A glutamate stood in the middle of the site, one of four along an acidic helical stretch of the target, a HigA-family addiction module antidote protein from Pseudomonas. Nearby lay an N-terminal loop and a patch of hydrophobic side chains.

The target had this sequence: MKTNGMRPVHPGEVLHEEFLLELGITPTTLARALKVSVPTVNDIIRERRDVSADMAIRLARYFGTSADFWMNLQSACALATAYAANGEQIVHEVEPLAGRG

The binder, a nanobody, began as: QVQLVETGGGLVQPGGSLRLSCAASGFTVSFSLMGWARQVPGKGLEWVSRIYRSASEDYQDSVKGRFTISRDNAKSTVYLQMNSLKPEDTAVYYCAKFLLGTDGLQFLWGQGTQVTVSS

In silico complex, binder last:
Amino acid sequence: MKTNGMRPVHPGEVLHEEFLLELGITPTTLARALKVSVPTVNDIIRERRDVSADMAIRLARYFGTSADFWMNLQSACALATAYAANGEQIVHEVEPLAGRG
Amino acid sequence: QVQLVETGGGLVQPGGSLRLSCAASGFTVSFSLMGWARQVPGKGLEWVSRIYRSASEDYQDSVKGRFTISRDNAKSTVYLQMNSLKPEDTAVYYCAKFLLGTDGLQFLWGQGTQVTVSS
């Protein structure tokens, strides 16, 4: 499902809204548990920092998800954002190989 | 088993209002992200509105100021108040609930309710 002016769901929103608030865990407590800085956690929640593969592994270990859960969220968000920003320009600039369009 | 049932659709004149309801039953999932999507004739499925666990709301541009999503946790029901309806709002409206999938976000979908805006 493509965006239509409605921004993509960011992994930070999922982390904050569906994990931390649900479980009553503060960002400070999470940072300590994950052995990362508090700014790293806060920047993800505020959608200023991507979830890296390293972070995805830490989150998966802590919450009992797969690491792929977090990576797929990040990937979907990145693609939706890129399509919204540059999709028309890219389609205009790049021709499909041998009519594969 | 979790089920979502939409009600409240119907035929309405341009400028009119409808209130859609989404009743959840068998609701045992802890995640609260819910929303409304619509299938517009000749187009794909598009998101209309979302409501998060914190009650934060998102809307697509074409419905901002006209539609309001809300939730009554005691009744396990999500609402979509649709005001100032236009013919282009004609669609089947689906309620959705966030599910934790192996590959990322997945949604449980209801069966939909038809909204037709016509003079």

All structures here were computed, and each verdict on binding came from those models rather than from measurement. Residues are numbered sequentially along each chain, not by an antibody scheme.

That glutamate, Glu17, met the binder's CDR2 residues Tyr52, Arg53 and Ser54. The binder's Trp47, Arg50 and Asp58 gathered around Met6 in the target's loop, while Leu100 and Leu105 of CDR3 rested on the hydrophobic patch.

The first step combined Y52L, F98E, G101S and T102G, and predicted binding was reduced. Binder Tyr52 had hydrogen-bonded to target Glu13, and Phe98 had lain against target Glu18; the other two positions had only grazed the surface. The variant could not be placed reliably. A new carboxylate beside Glu18 was a plausible liability, although the four changes could not be separated.

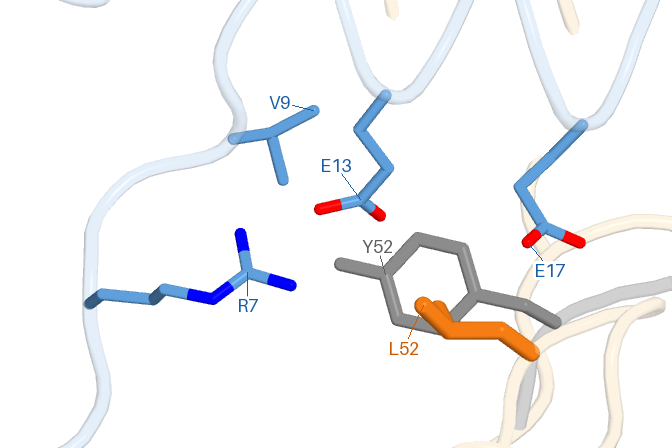
Y52L is shown near target Arg7, Val9, Glu13 and Glu17, with the old side chain gray, the new one orange and target residues blue. Dashes in these pictures mark polar contacts in a single prediction; a bond that most other predictions lack is treated as absent in the text.

With S54E alone, the modelled interaction became much weaker. Binder Ser54 had hydrogen-bonded to target Glu17 through both backbone and side chain, and the variant had no dependable binding geometry. In this background, exchanging a small hydroxyl for an acid probably set up repulsion.

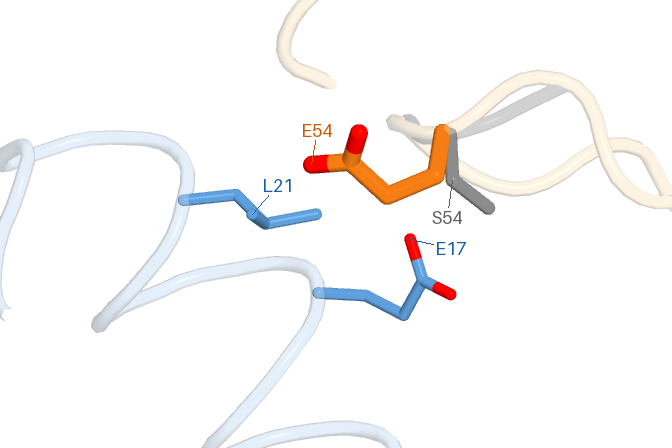
S54E is laid onto the earlier design's pose, beside target Glu17 and Leu21.

Y59I was predicted to be neutral. Tyrosine and isoleucine at this CDR2 position each just brushed target Met6, so little seemed to depend on the ring. A salt bridge appeared between binder Asp58 and target Arg7, but the starting design remained the current lead.

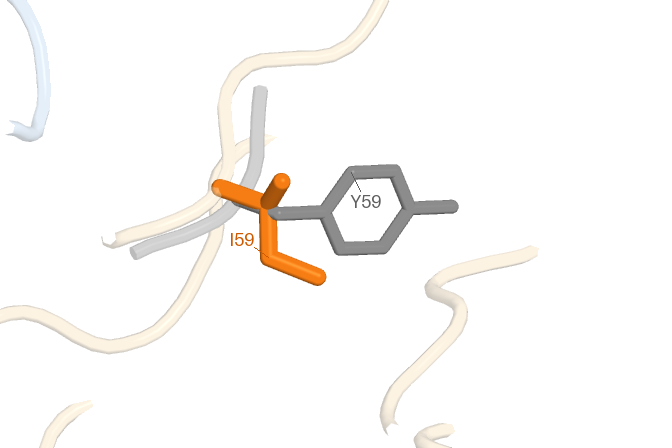
Y59I is shown with no target residue close enough to be drawn.

The next step joined R50V, S54G, G101I and L105Y, leaving predicted binding essentially unchanged. Val50 and Gly54 gave up hydrogen bonds to target Arg7 and Glu17, and Ile101 stayed peripheral. Tyr105 kept target Leu73 but traded Val9 and Val14 for Ala76, while binder Phe98 shifted from target Glu18 to Val9. New links from binder Asp58 and Asp103 to target Arg7 and Ser66 may have offset the losses. The changes were not kept.

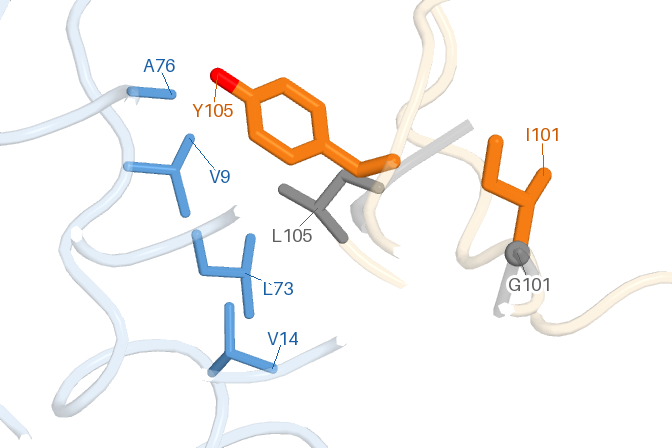
L105Y and G101I are shown with target Val9, Val14, Leu73 and Ala76.

F31K with G101E scored below the current lead. In the binder, Phe31 had made no lasting contact and Gly101 had only skimmed target Phe69. Those contacts did not explain the decline, and the variant gave no trustworthy complex to inspect.

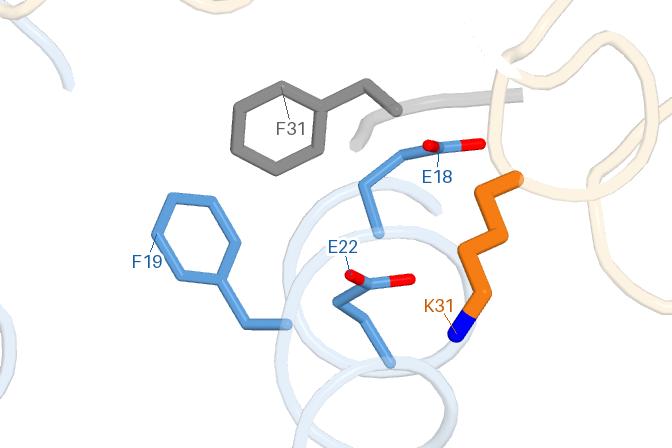
F31K is laid onto the earlier design's pose, with target Glu18, Phe19 and Glu22.

Together, S32H, Y52L, L100V and G104K were expected to hurt. Leucine could not supply the hydrogen bond from Tyr52 to target Glu13, and valine shortened the side chain facing target Phe19 and Phe69. Histidine and lysine added bulk where small residues had scarcely reached the target. With no reliable placement, the cause remained open.

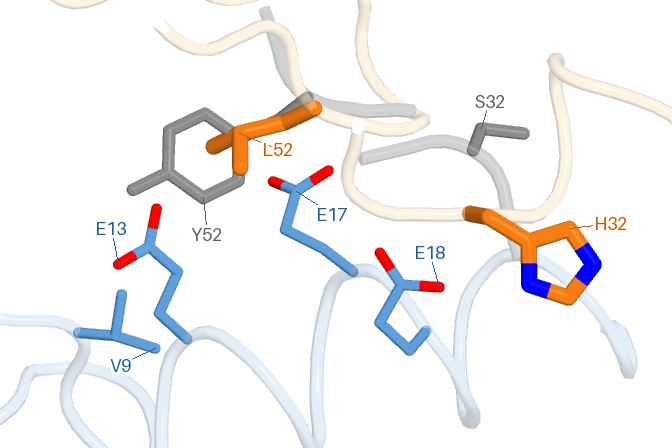
Y52L and S32H are shown with target Val9, Glu13, Glu17 and Glu18.

F98D was predicted to be strongly deleterious. The CDR3 ring that had rested on target Glu18 became a short carboxylate, and no convincing complex emerged. Lost packing and repulsion from the acidic helix were both likely contributors.

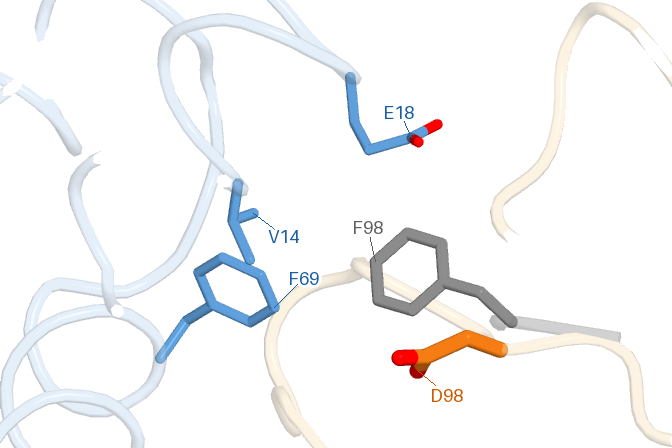
F98D is laid onto the earlier design's pose, near target Val14, Glu18 and Phe69.

At the same position, F98R greatly improved predicted binding and was carried forward. Arg98 preserved the packing against target Glu18 and added salt bridges to Glu13 and Glu18. Arginine appeared to suit the spot because its long aliphatic stem could pack while its guanidinium paired with the acids. Elsewhere, binder Asp103 gained a hydrogen bond to target Ser66, and binder Tyr52 lost its bond to Glu13.

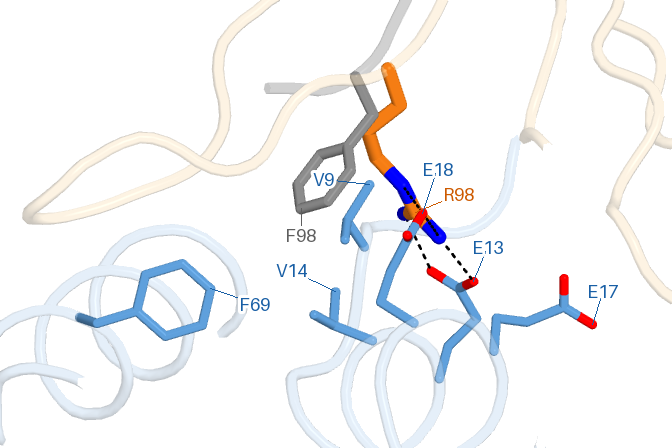
F98R is shown among target Val9, Glu13, Val14, Glu17, Glu18 and Phe69.

R98N scored far below the current lead. Asparagine was too short and uncharged to reproduce the salt bridges to target Glu13 and Glu18, and the binder's position became uncertain. Alongside the aspartate result, this suggested that polarity alone was insufficient: reach and positive charge mattered.

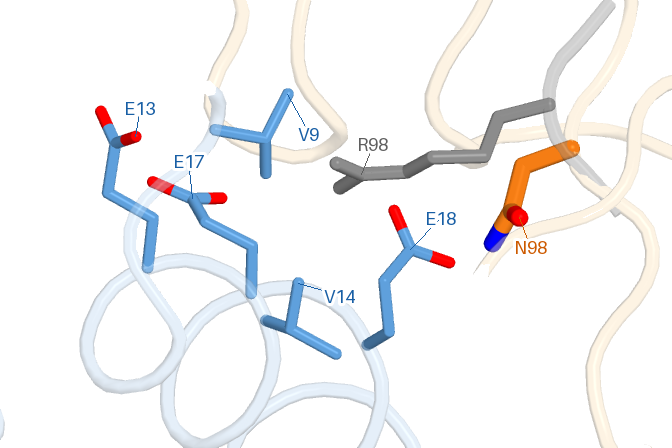
R98N is shown with target Val9, Glu13, Val14, Glu17 and Glu18.

A step comprising R50W, R53Y, D103T and G104I sharply reduced predicted binding. Binder Arg50 had hydrogen-bonded to the backbone of target Arg7, Arg53 had paired with target Glu22, and Asp103 had bonded to target Ser66 and Asn72. Gly104 had made only glancing contact. No credible arrangement was found for the variant. Removing two positive charges opposite an acidic surface may have been costly, but so may the added bulk.

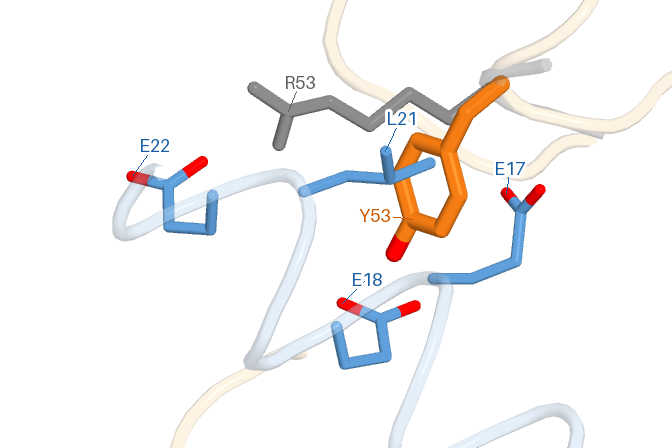
R53Y is laid onto the earlier design's pose, facing target Glu17, Glu18, Leu21 and Glu22.

When L33V was paired with S54E, the modelled interaction grew stronger, and both entered the current lead. In CDR1, Val33 packed against target Glu17, whereas leucine had hardly reached the helix. Glu54 lost serine's hydrogen bonds and placed a like charge near Glu17. However, binder Arg53 gained a hydrogen bond to that residue's backbone, and binder Tyr52 and Asp58 gained bonds to target Arg7. Since S54E had fared badly alone, Val33, the earlier Arg98 or both may have made it tolerable; nothing showed that it helped in itself.

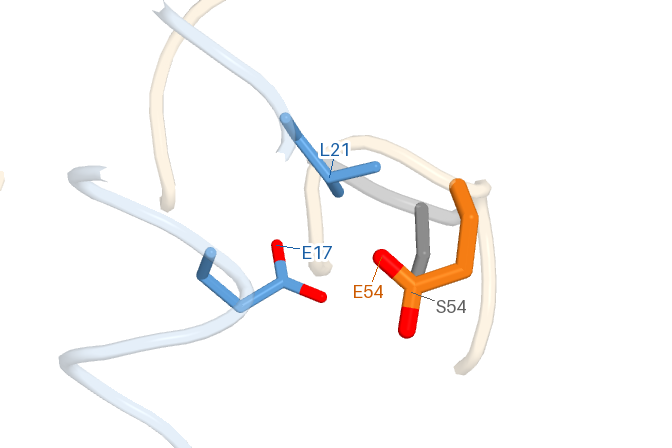
S54E is shown beside target Glu17 and Leu21.

The combination of Y52L, E54R, L100V and D103N was predicted to be deleterious. Arg54 formed a salt bridge with target Glu17 and packed against His16 and Leu21, and Val100 retained leucine's partners. Against this, Leu52 lost the hydrogen bond to target Arg7, and Asn103 bonded to target Ser66 in place of the backbone link to Asn72. An attractive new ion pair thus did not guarantee a better model overall.

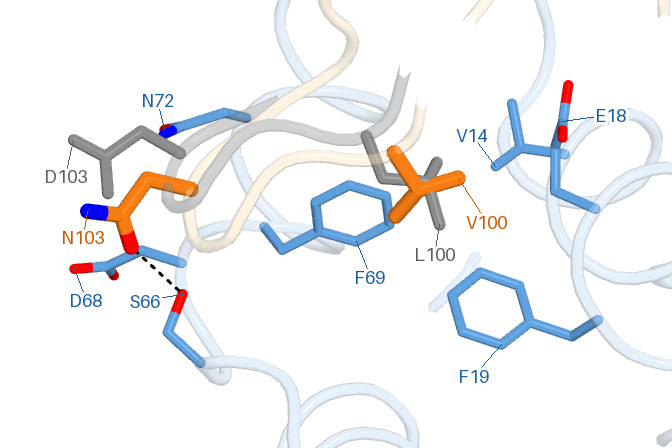
L100V and D103N are shown with target Val14, Glu18, Phe19, Ser66, Asp68, Phe69 and Asn72.

Y52L and L100V, now accompanied by D58Y and G104T, scored above the current lead, and all four were adopted. Leu52 still packed against target Glu13 and Glu17, and Val100 against Glu18, Phe19 and Phe69. Tyr58 lay along target Met6 and Arg7, replacing a hydrogen bond with packing, while Thr104 lightly touched target Phe69 and Leu73. Binder Arg50 also gained a salt bridge to Glu13, perhaps because the nearby Asp58 charge was gone. As the first two changes also occurred in the preceding step, their companions probably made the difference, though none was tested alone.

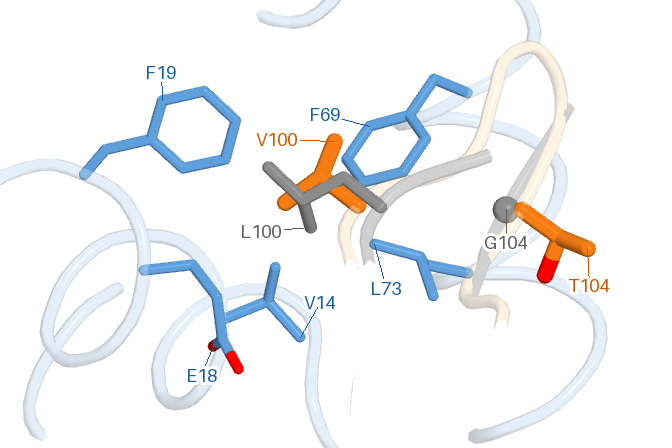
L100V and G104T are shown with target Val14, Glu18, Phe19, Phe69 and Leu73.

L52H weakened the modelled interaction. Histidine kept leucine's packing and added hydrogen bonds to target Glu13 and Glu17. Yet binder Arg50 lost its salt bridge, and Val33 and Tyr58 lost their packing against target Glu17 and Met6, respectively. The new bonds apparently came at the expense of neighbouring contacts.

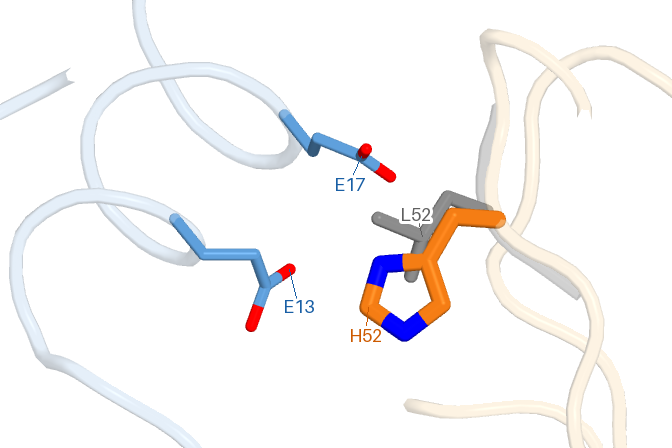
L52H is shown with target Glu13 and Glu17.

Made together, R53G, Y59W, D103E and L105F were expected to hurt severely. Glycine removed the side chain that had spanned target Glu17, Leu21 and Glu22. The other changes enlarged binder residues near target Met6, near Asp68, and against Val14 and Leu73. The complex could not be modelled with confidence, leaving lost attraction and crowding as possible causes.

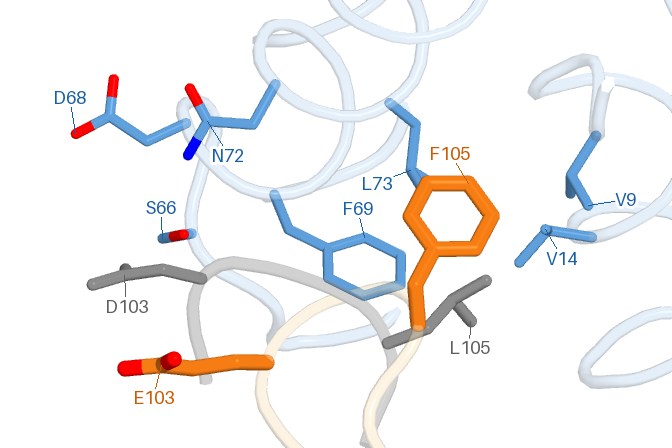
L105F and D103E are laid onto the earlier design's pose, with target Val9, Val14, Ser66, Asp68, Phe69, Asn72 and Leu73.

With R53D, predicted binding was greatly reduced. Binder Arg53 had packed against target Glu17 and Leu21 and formed a salt bridge with Glu22, whereas the variant found no well-defined position. The likely reason was that aspartate both shortened the side chain and reversed its charge amid the glutamates.

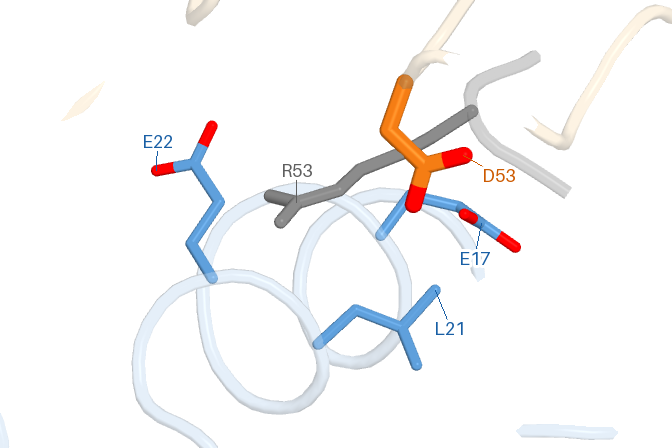
R53D is shown with target Glu17, Leu21 and Glu22.

The best design overall carried L33V, Y52L, S54E, D58Y, F98R, L100V and G104T, and its confidently predicted interface scored far above that of the starting design. Its sequence was: QVQLVETGGGLVQPGGSLRLSCAASGFTVSFSVMGWARQVPGKGLEWVSRILREASEYYQDSVKGRFTISRDNAKSTVYLQMNSLKPEDTAVYYCAKRLVGTDTLQFLWGQGTQVTVSS

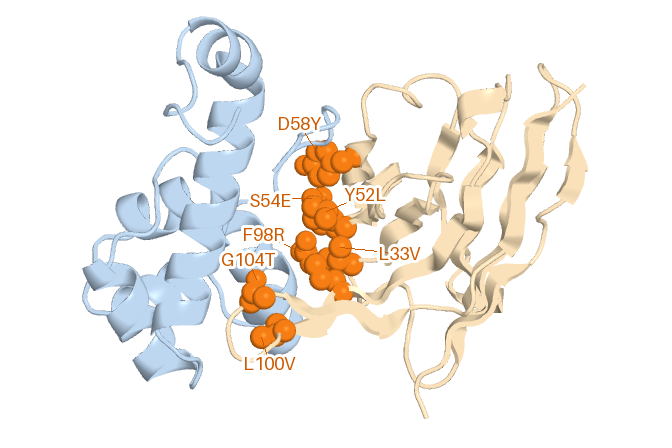
The whole final complex is shown with the target pale blue, the binder pale orange and side chains that differ from the start as orange spheres.

The predictions favored, above all, long positive side chains facing the acidic helix: binder Arg98 for target Glu13 and Glu18, and Arg53 for target Glu22. Binder Arg50, never changed alone, linked target Glu13 to the N-terminal loop. Around these charges, the favored design used modest aliphatic residues, with Val33 and Leu52 against target Glu17, Val100 against Phe19 and Phe69, and Leu105 against Val14 and Leu73. The binder's aromatic Trp47 and Tyr58 covered target Met6, and the backbone of Asp103 bonded to target Asn72. Most of these supporting choices rested on combined changes or on the modelled contacts alone.

The predictions disfavored aspartate at binder positions 53 and 98, asparagine at 98, and histidine in place of Leu52. Glutamate at 54 was acceptable only alongside other changes. An added hydrogen bond or salt bridge had to be weighed against the contacts lost around it.